# Shaping a minibinder for a Gordonibacter GntR regulator

The target, a GntR family transcriptional regulator from Gordonibacter sp.: MSAGSMPAPRTERFALDTDTTTPPWMQLRLWLIDQIKRGIYQPGDRMPTIRALAAEVSMNNNTASKAYTSMINDGYLQSRQGSGVFASDLASPNKDERGKIVDFALESCIATCRDLGLSLHDIEKTIQKRIRGIELREEQLIHEEDERSR

The starting minibinder, 91 residues long: SIEKFKFSRISDAMEYLSELAKESPPKSRLLARAGIQFAAEAYAYMMKNGLEFERVELTVERDKNGNPVEIYIKIITKDGEIIEKRLSVPQ

The site is mostly helical. The binder's first two helices lie against target Ile101 and Phe104, with polar links to target Glu97, Glu107 and Asp115. All structures and binding effects here come from computation, not measurement.

Each mutant is compared with the working design, the best so far. Replacements are always in the binder.

## 1. Positions 15 and 79

Glu15 rests on target Phe104, while Asp79 has no steady partner. Would Glu15 to Tyr with Asp79 to Ser give a better binder?

Yes, a better one is predicted, and it becomes the working design. Tyr15 keeps target Phe104 and adds Trp25, Met26, Arg29 and Ser70; Ser79 stays free. The binder shifts, bringing its Phe5 onto target Leu30 and its Arg9 to target Asp74 and Tyr76. The ring probably bridges the two target surfaces, though neither replacement is tried alone.

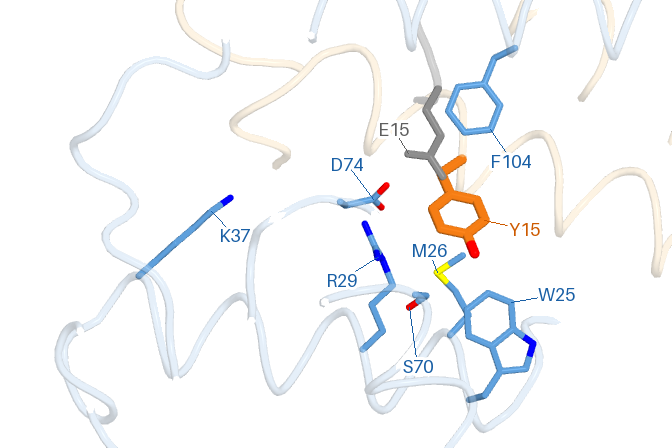
Glu15 to Tyr near target Trp25, Met26 and Phe104, with the old side chain gray, the new orange and the target blue. Each close-up shows one of several predicted models, with close polar atoms joined by dashes; some don't hold up in repeat predictions, and the text doesn't count them.

## 2. Position 9

Binder Arg9 hydrogen-bonds to the backbone of target Asp74 and lies against target Tyr76 and Asn94. Does Arg9 to Gln compromise binding?

Yes, predicted binding falls. Gln9 bonds to target Lys37 instead, and binder Asp12 loses its links to target Arg29 and Tyr76. Glutamine may be too short to stand in for arginine.

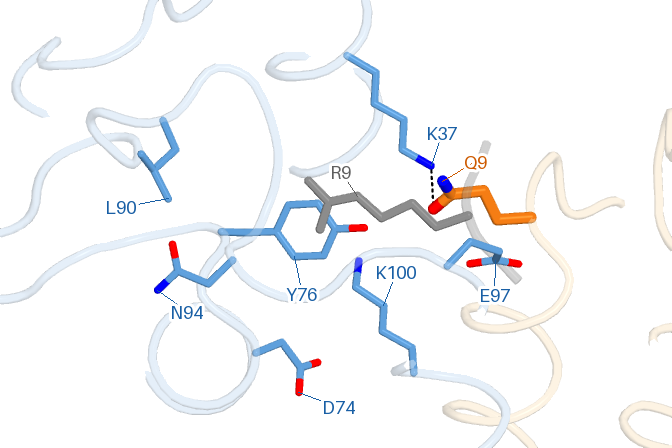
Arg9 to Gln near target Lys37, Asp74 and Tyr76.

## 3. Positions 9, 29, 33 and 62

Besides Arg9, binder Arg29 grazes target Asp115, binder Arg33 forms a salt bridge with it, and binder Arg62 bonds to target Thr20, Thr21 and Thr22. True or false: Arg9 to Glu, Arg29 to Phe, Arg33 to His and Arg62 to Lys together favor binding?

False; predicted binding drops sharply. Glu9 pairs with target Lys37 but sits near the similarly charged target Glu97. Phe29 meets target Ala111 and Asp115, His33 bonds to target Ser108, and Lys62 keeps only target Thr21. Several lost polar links probably add up.

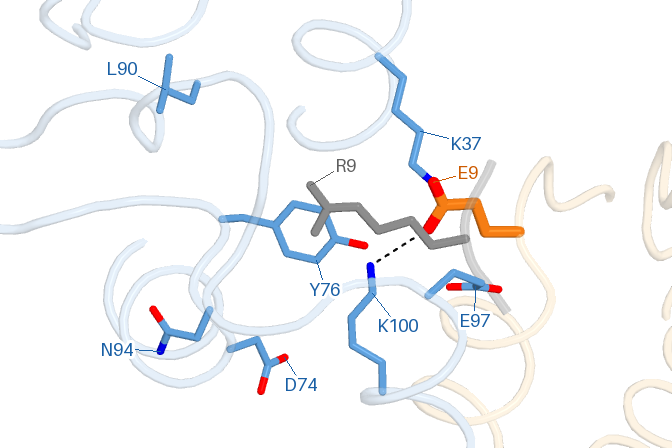
Arg9 to Glu near target Lys37, Asp74 and Glu97.

## 4. Positions 23 and 62

Binder Glu23 touches target Pro23, and Arg62 holds the threonine loop. Should Glu23 to Arg with Arg62 to Phe bind worse?

No, it should bind about the same, so the working design stays. Phe62 merely leans on target Thr21, while Arg23 bonds to that threonine's backbone. Either the new bond compensates, or Arg62's bonds contribute little.

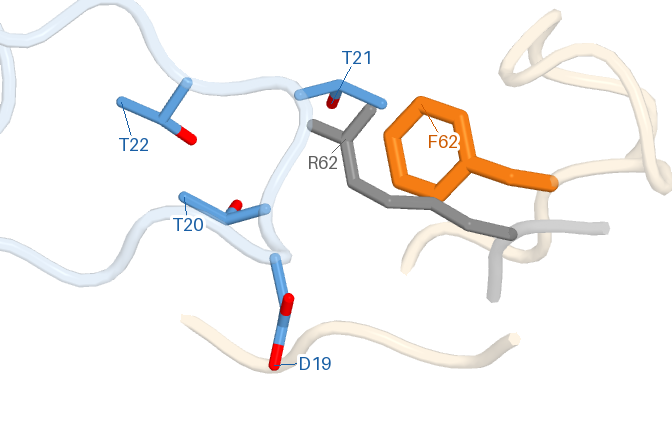
Arg62 to Phe beside target Thr20, Thr21 and Thr22.

## 5. Positions 15 and 19

Binder Tyr15 and Glu19 both lie on target Trp25 and Met26. Should we prioritize Tyr15 to Phe with Glu19 to Arg?

No, predicted binding falls. The binder moves, leaving Phe15 with only target Phe104 and Arg19 with no steady partner. The missing hydroxyl, the long positive side chain, or both could be responsible.

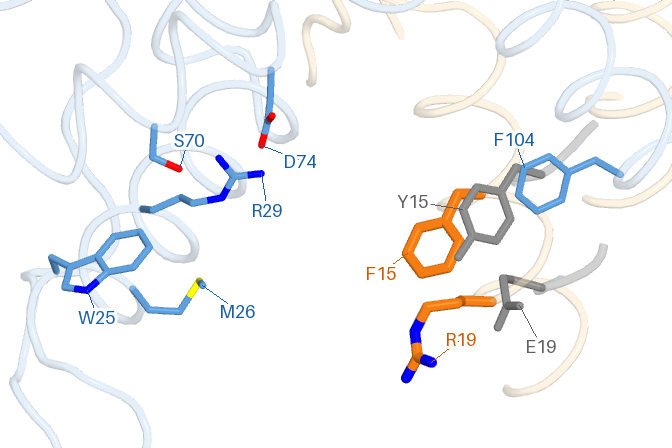
Tyr15 to Phe and Glu19 to Arg near target Trp25, Met26 and Phe104.

## 6. Positions 3, 12, 16 and 33

Binder Glu3 bonds to target Thr20, Asp12 to target Arg29 and Tyr76, Tyr16 to target Thr22, and Arg33 to target Asp115. What follows from Glu3 to Tyr, Asp12 to Leu, Tyr16 to His and Arg33 to Trp?

Much weaker engagement is predicted. Trp33 settles on target Glu107, Ser108 and Ala111, but the other new residues lose contact as the binder shifts. Added bulk apparently cannot make up for those polar links.

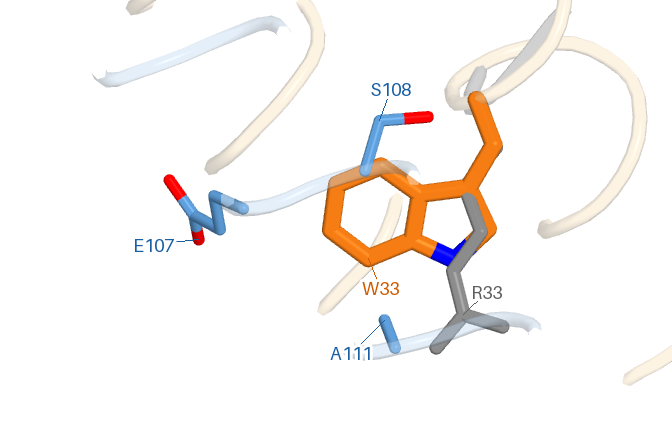
Arg33 to Trp near target Glu107, Ser108 and Ala111, with the old binder laid onto the new pose.

## 7. Position 9

Arg9 reaches target Asp74, Tyr76 and Asn94, but lies near the positive target Lys100. Would Arg9 to Met give a better binder?

No, a worse one is predicted. Met9 touches only target Glu97. Removing the like charge seems not to repay the loss of arginine's hydrogen-bonding tip.

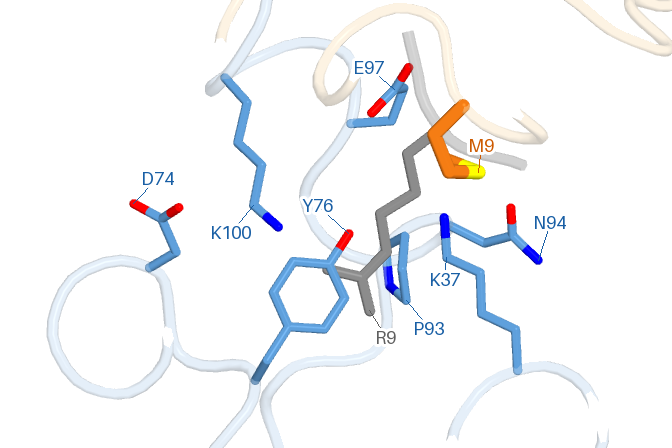
Arg9 to Met near target Asp74, Tyr76 and Glu97.

## 8. Positions 8, 10, 16 and 37

Binder Ser8 bonds to target Lys37, Ile10 rests on target Ile101, Tyr16 bonds to target Thr22, and Gln37 is free. Do Ser8 to Gln, Ile10 to Tyr, Tyr16 to Phe and Gln37 to Met compromise binding?

Yes, the prediction is weaker. Tyr10 retains its predecessor's contacts, Phe16 moves to target Met26, and Met37 reaches target Ala105. The hydrogen bonds lost at binder positions 8 and 16 may outweigh that packing.

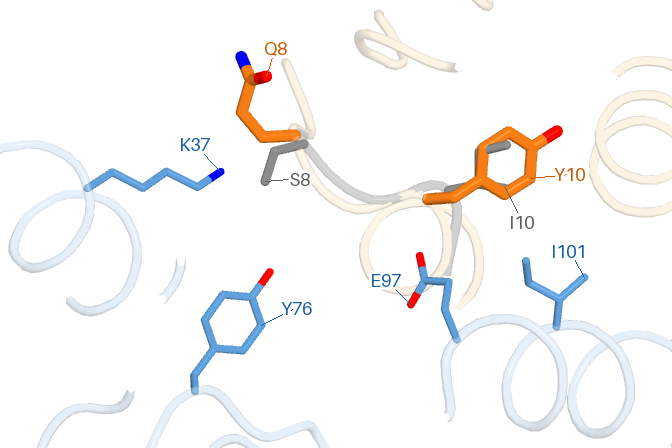
Ile10 to Tyr and Ser8 to Gln near target Lys37, Glu97 and Ile101.

## 9. Position 9

Arg9 stretches from its loop to the backbone of target Asp74. True or false: Arg9 to Thr favors binding?

False; it is expected to disfavor binding. Thr9 only brushes target Glu97, and binder Tyr16 leaves target Thr22. Every substitute here loses the Asp74 bond, suggesting that both length and a hydrogen-bond donor matter.

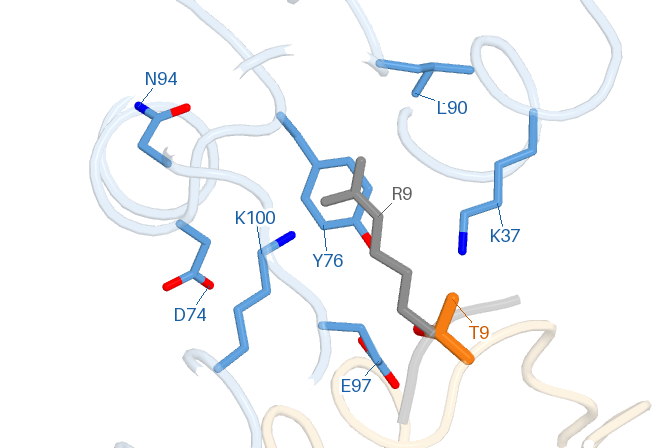
Arg9 to Thr near target Asp74, Tyr76 and Glu97.

## 10. Positions 3, 7, 12 and 19

Binder Glu3 contacts target Thr20, Phe7 target Leu30, Asp12 target Arg29 and Tyr76, and Glu19 target Trp25 and Met26. Should Glu3 to Ala, Phe7 to Trp, Asp12 to Ala and Glu19 to Lys bind worse?

Yes, worse by prediction. The binder repositions, and none of the new residues keeps a steady partner. Losing Asp12's salt bridge may contribute, but the causes cannot be separated.

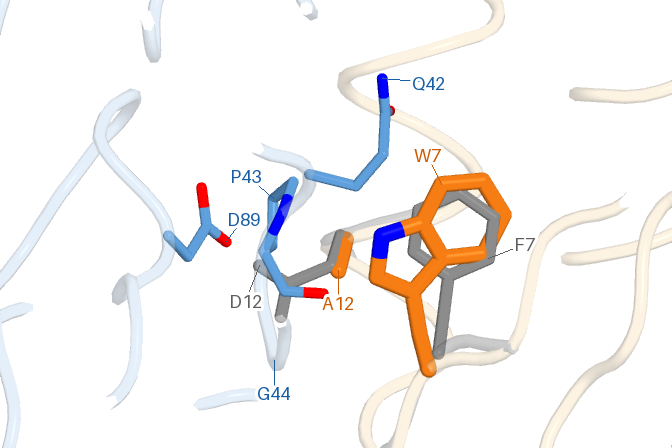
Asp12 to Ala and Phe7 to Trp near target Gln42, Pro43, Gly44 and Asp89, with the old binder laid onto the new pose.

## 11. Positions 3, 20, 33 and 66

Binder Leu20 and Gly66 skim the target's threonine loop, Glu3 bonds to it, and Arg33 pairs with target Asp115. Should we prioritize Glu3 to Tyr, Leu20 to Glu, Arg33 to Ala and Gly66 to Ser?

No, predicted binding falls steeply. The pose changes, Ala33 scarcely reaches target Ser108 and Thr112, and the other replacements lose contact. Every mutant lacking Arg33 fares much worse, which implicates its salt bridge without isolating it.

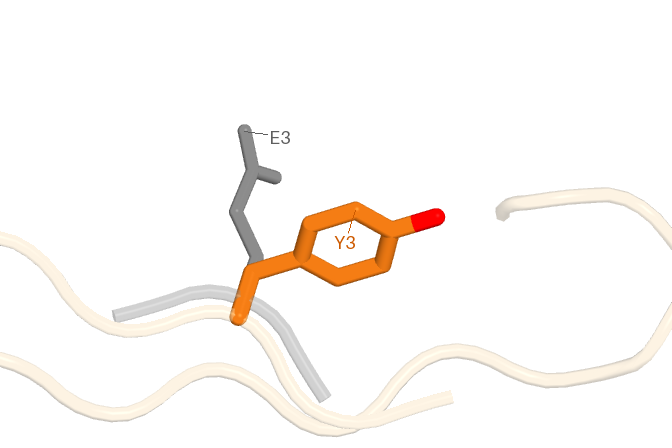
Glu3 to Tyr, with the old binder laid onto the new pose and no target residue close enough to draw.

## 12. Positions 14 and 15

Binder Met14 sits on target Ile101 and Phe104, and Tyr15 spans from target Phe104 to Trp25. What follows from Met14 to Leu with Tyr15 to Glu?

Probably weaker engagement, the prediction says. Leu14 keeps the same partners, but Glu15 packs only against target Phe104 and approaches the negative target Asp74. Lost ring packing and repulsion are plausible causes.

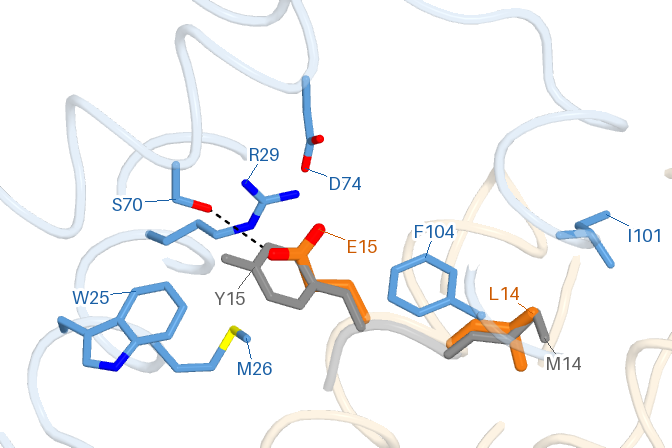
Tyr15 to Glu and Met14 to Leu near target Asp74, Ile101 and Phe104.

## 13. Position 37

Binder Gln37, on the second helix, has no steady partner. Would Gln37 to Leu give a better binder?

Yes, predicted binding improves, and this becomes the working design. Leu37 packs against target Ala105, probably burying a small nonpolar patch. Methionine reaches it too in mutant 8, where other replacements may mask any benefit.

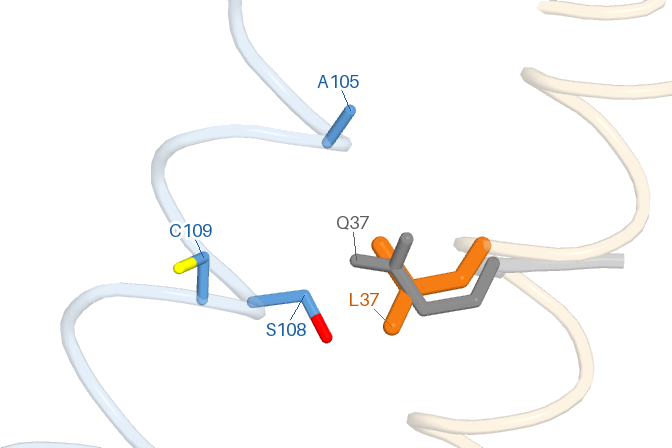
Gln37 to Leu beside target Ala105, Ser108 and Cys109.

## 14. Positions 36 and 43

Binder Ile36 lies on target Phe104 and Ser108, and Tyr43 on target Arg98 and Ile101. Do Ile36 to Asn and Tyr43 to Gln compromise binding?

Yes, modelled binding declines. Asn36 bonds to target Ser108 but abandons Phe104, and Gln43 retains only target Ile101. This face seems to prefer nonpolar cover to an extra hydrogen bond.

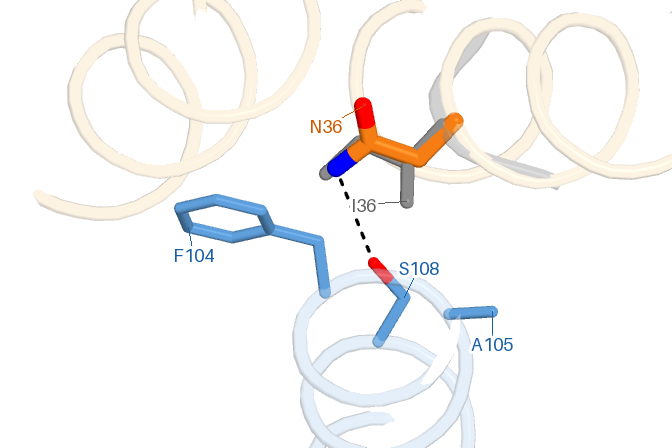
Ile36 to Asn near target Phe104, Ala105 and Ser108.

## 15. Positions 3, 6, 19 and 32

Binder Glu3 bonds to target Thr20 near the negative target Asp17, Glu19 lies on target Trp25 and Met26, and Lys6 and Ala32 are free. True or false: Glu3 to Gln, Lys6 to Ile, Glu19 to Val and Ala32 to Leu favor binding?

True, as predicted, and all four enter the working design. Val19 adds target Pro23, Ile6's backbone bonds to target Lys37, Gln3 removes a like charge, and Leu32 stays free. Binder Lys22 also gains a salt bridge with target Glu107. Better nonpolar packing and less repulsion may share the credit.

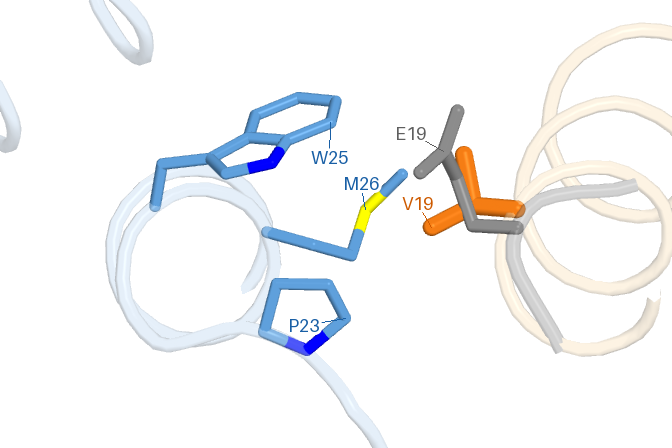
Glu19 to Val against target Pro23, Trp25 and Met26.

## 16. Positions 15, 23, 61 and 71

Binder Tyr15 covers target Trp25, Met26, Arg29 and Phe104, Glu23 touches target Pro23, and Glu61 and Ile71 are free. Should Tyr15 to Glu, Glu23 to Lys, Glu61 to Lys and Ile71 to Leu bind worse?

Yes, weaker binding is expected. Glu15 forms a salt bridge with target Arg29, but loses Trp25 and again nears Asp74. The other replacements keep their contacts unchanged, so the lost ring is the likeliest cause.

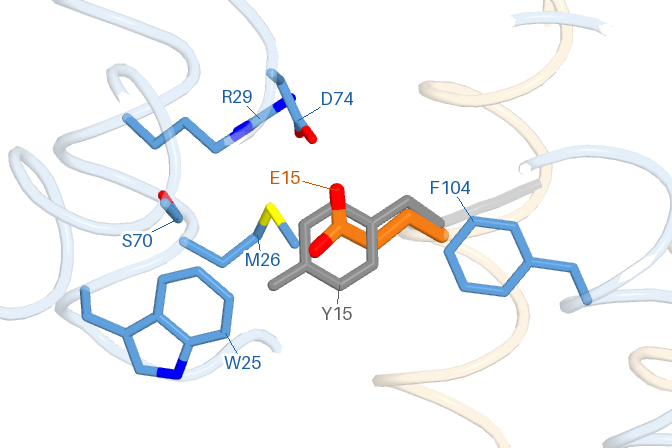
Tyr15 to Glu near target Trp25, Arg29 and Asp74.

## 17. Positions 7 and 19

Binder Phe7 touches target Leu30, and Val19 nestles against target Pro23, Trp25 and Met26. Should we prioritize Phe7 to Trp with Val19 to His?

No, predicted binding drops greatly. Trp7 still meets target Leu30, but His19 keeps only target Met26, and binder Leu20 and Glu23 leave the target loop. Either larger ring might pry this edge open.

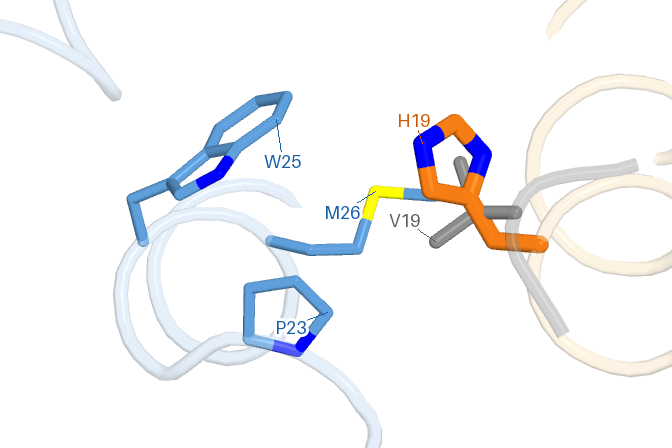
Val19 to His near target Pro23, Trp25 and Met26.

## What this target wants

The best design is mutant 15, which also carries the replacements from mutants 1 and 13. It is predicted to bind far better than the start, with a confidently modelled interface.

Its sequence: SIQKFIFSRISDAMYYLSVLAKESPPKSRLLLRAGILFAAEAYAYMMKNGLEFERVELTVERDKNGNPVEIYIKIITKSGEIIEKRLSVPQ

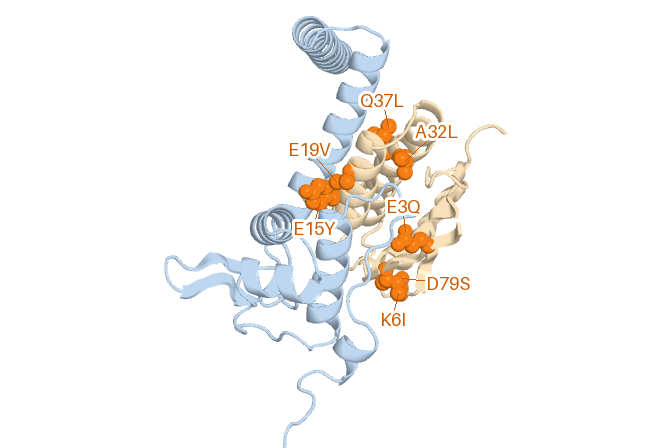
The final complex, with the target pale blue, the binder pale orange and side chains that differ from the start as orange spheres.

The predictions favor nonpolar cover of target Ile101, Phe104 and Ala105 by binder Ile10, Met14, Ile36, Leu37 and Tyr43. They also favor a tyrosine at 15 reaching across to target Trp25 and Met26, with a compact valine at 19 beside it.

Around that core, they favor binder Arg9 for the target Asp74 backbone, Asp12 for target Arg29 and Tyr76, and Arg33 for target Asp115. Binder Arg62 looks more negotiable.

Avoid replacing Arg9, and be wary of acid at 15, positive or bulky residues at 19, and polar residues at 36 and 43. Only Arg9 and Leu37 are tested singly, so the other preferences are less certain.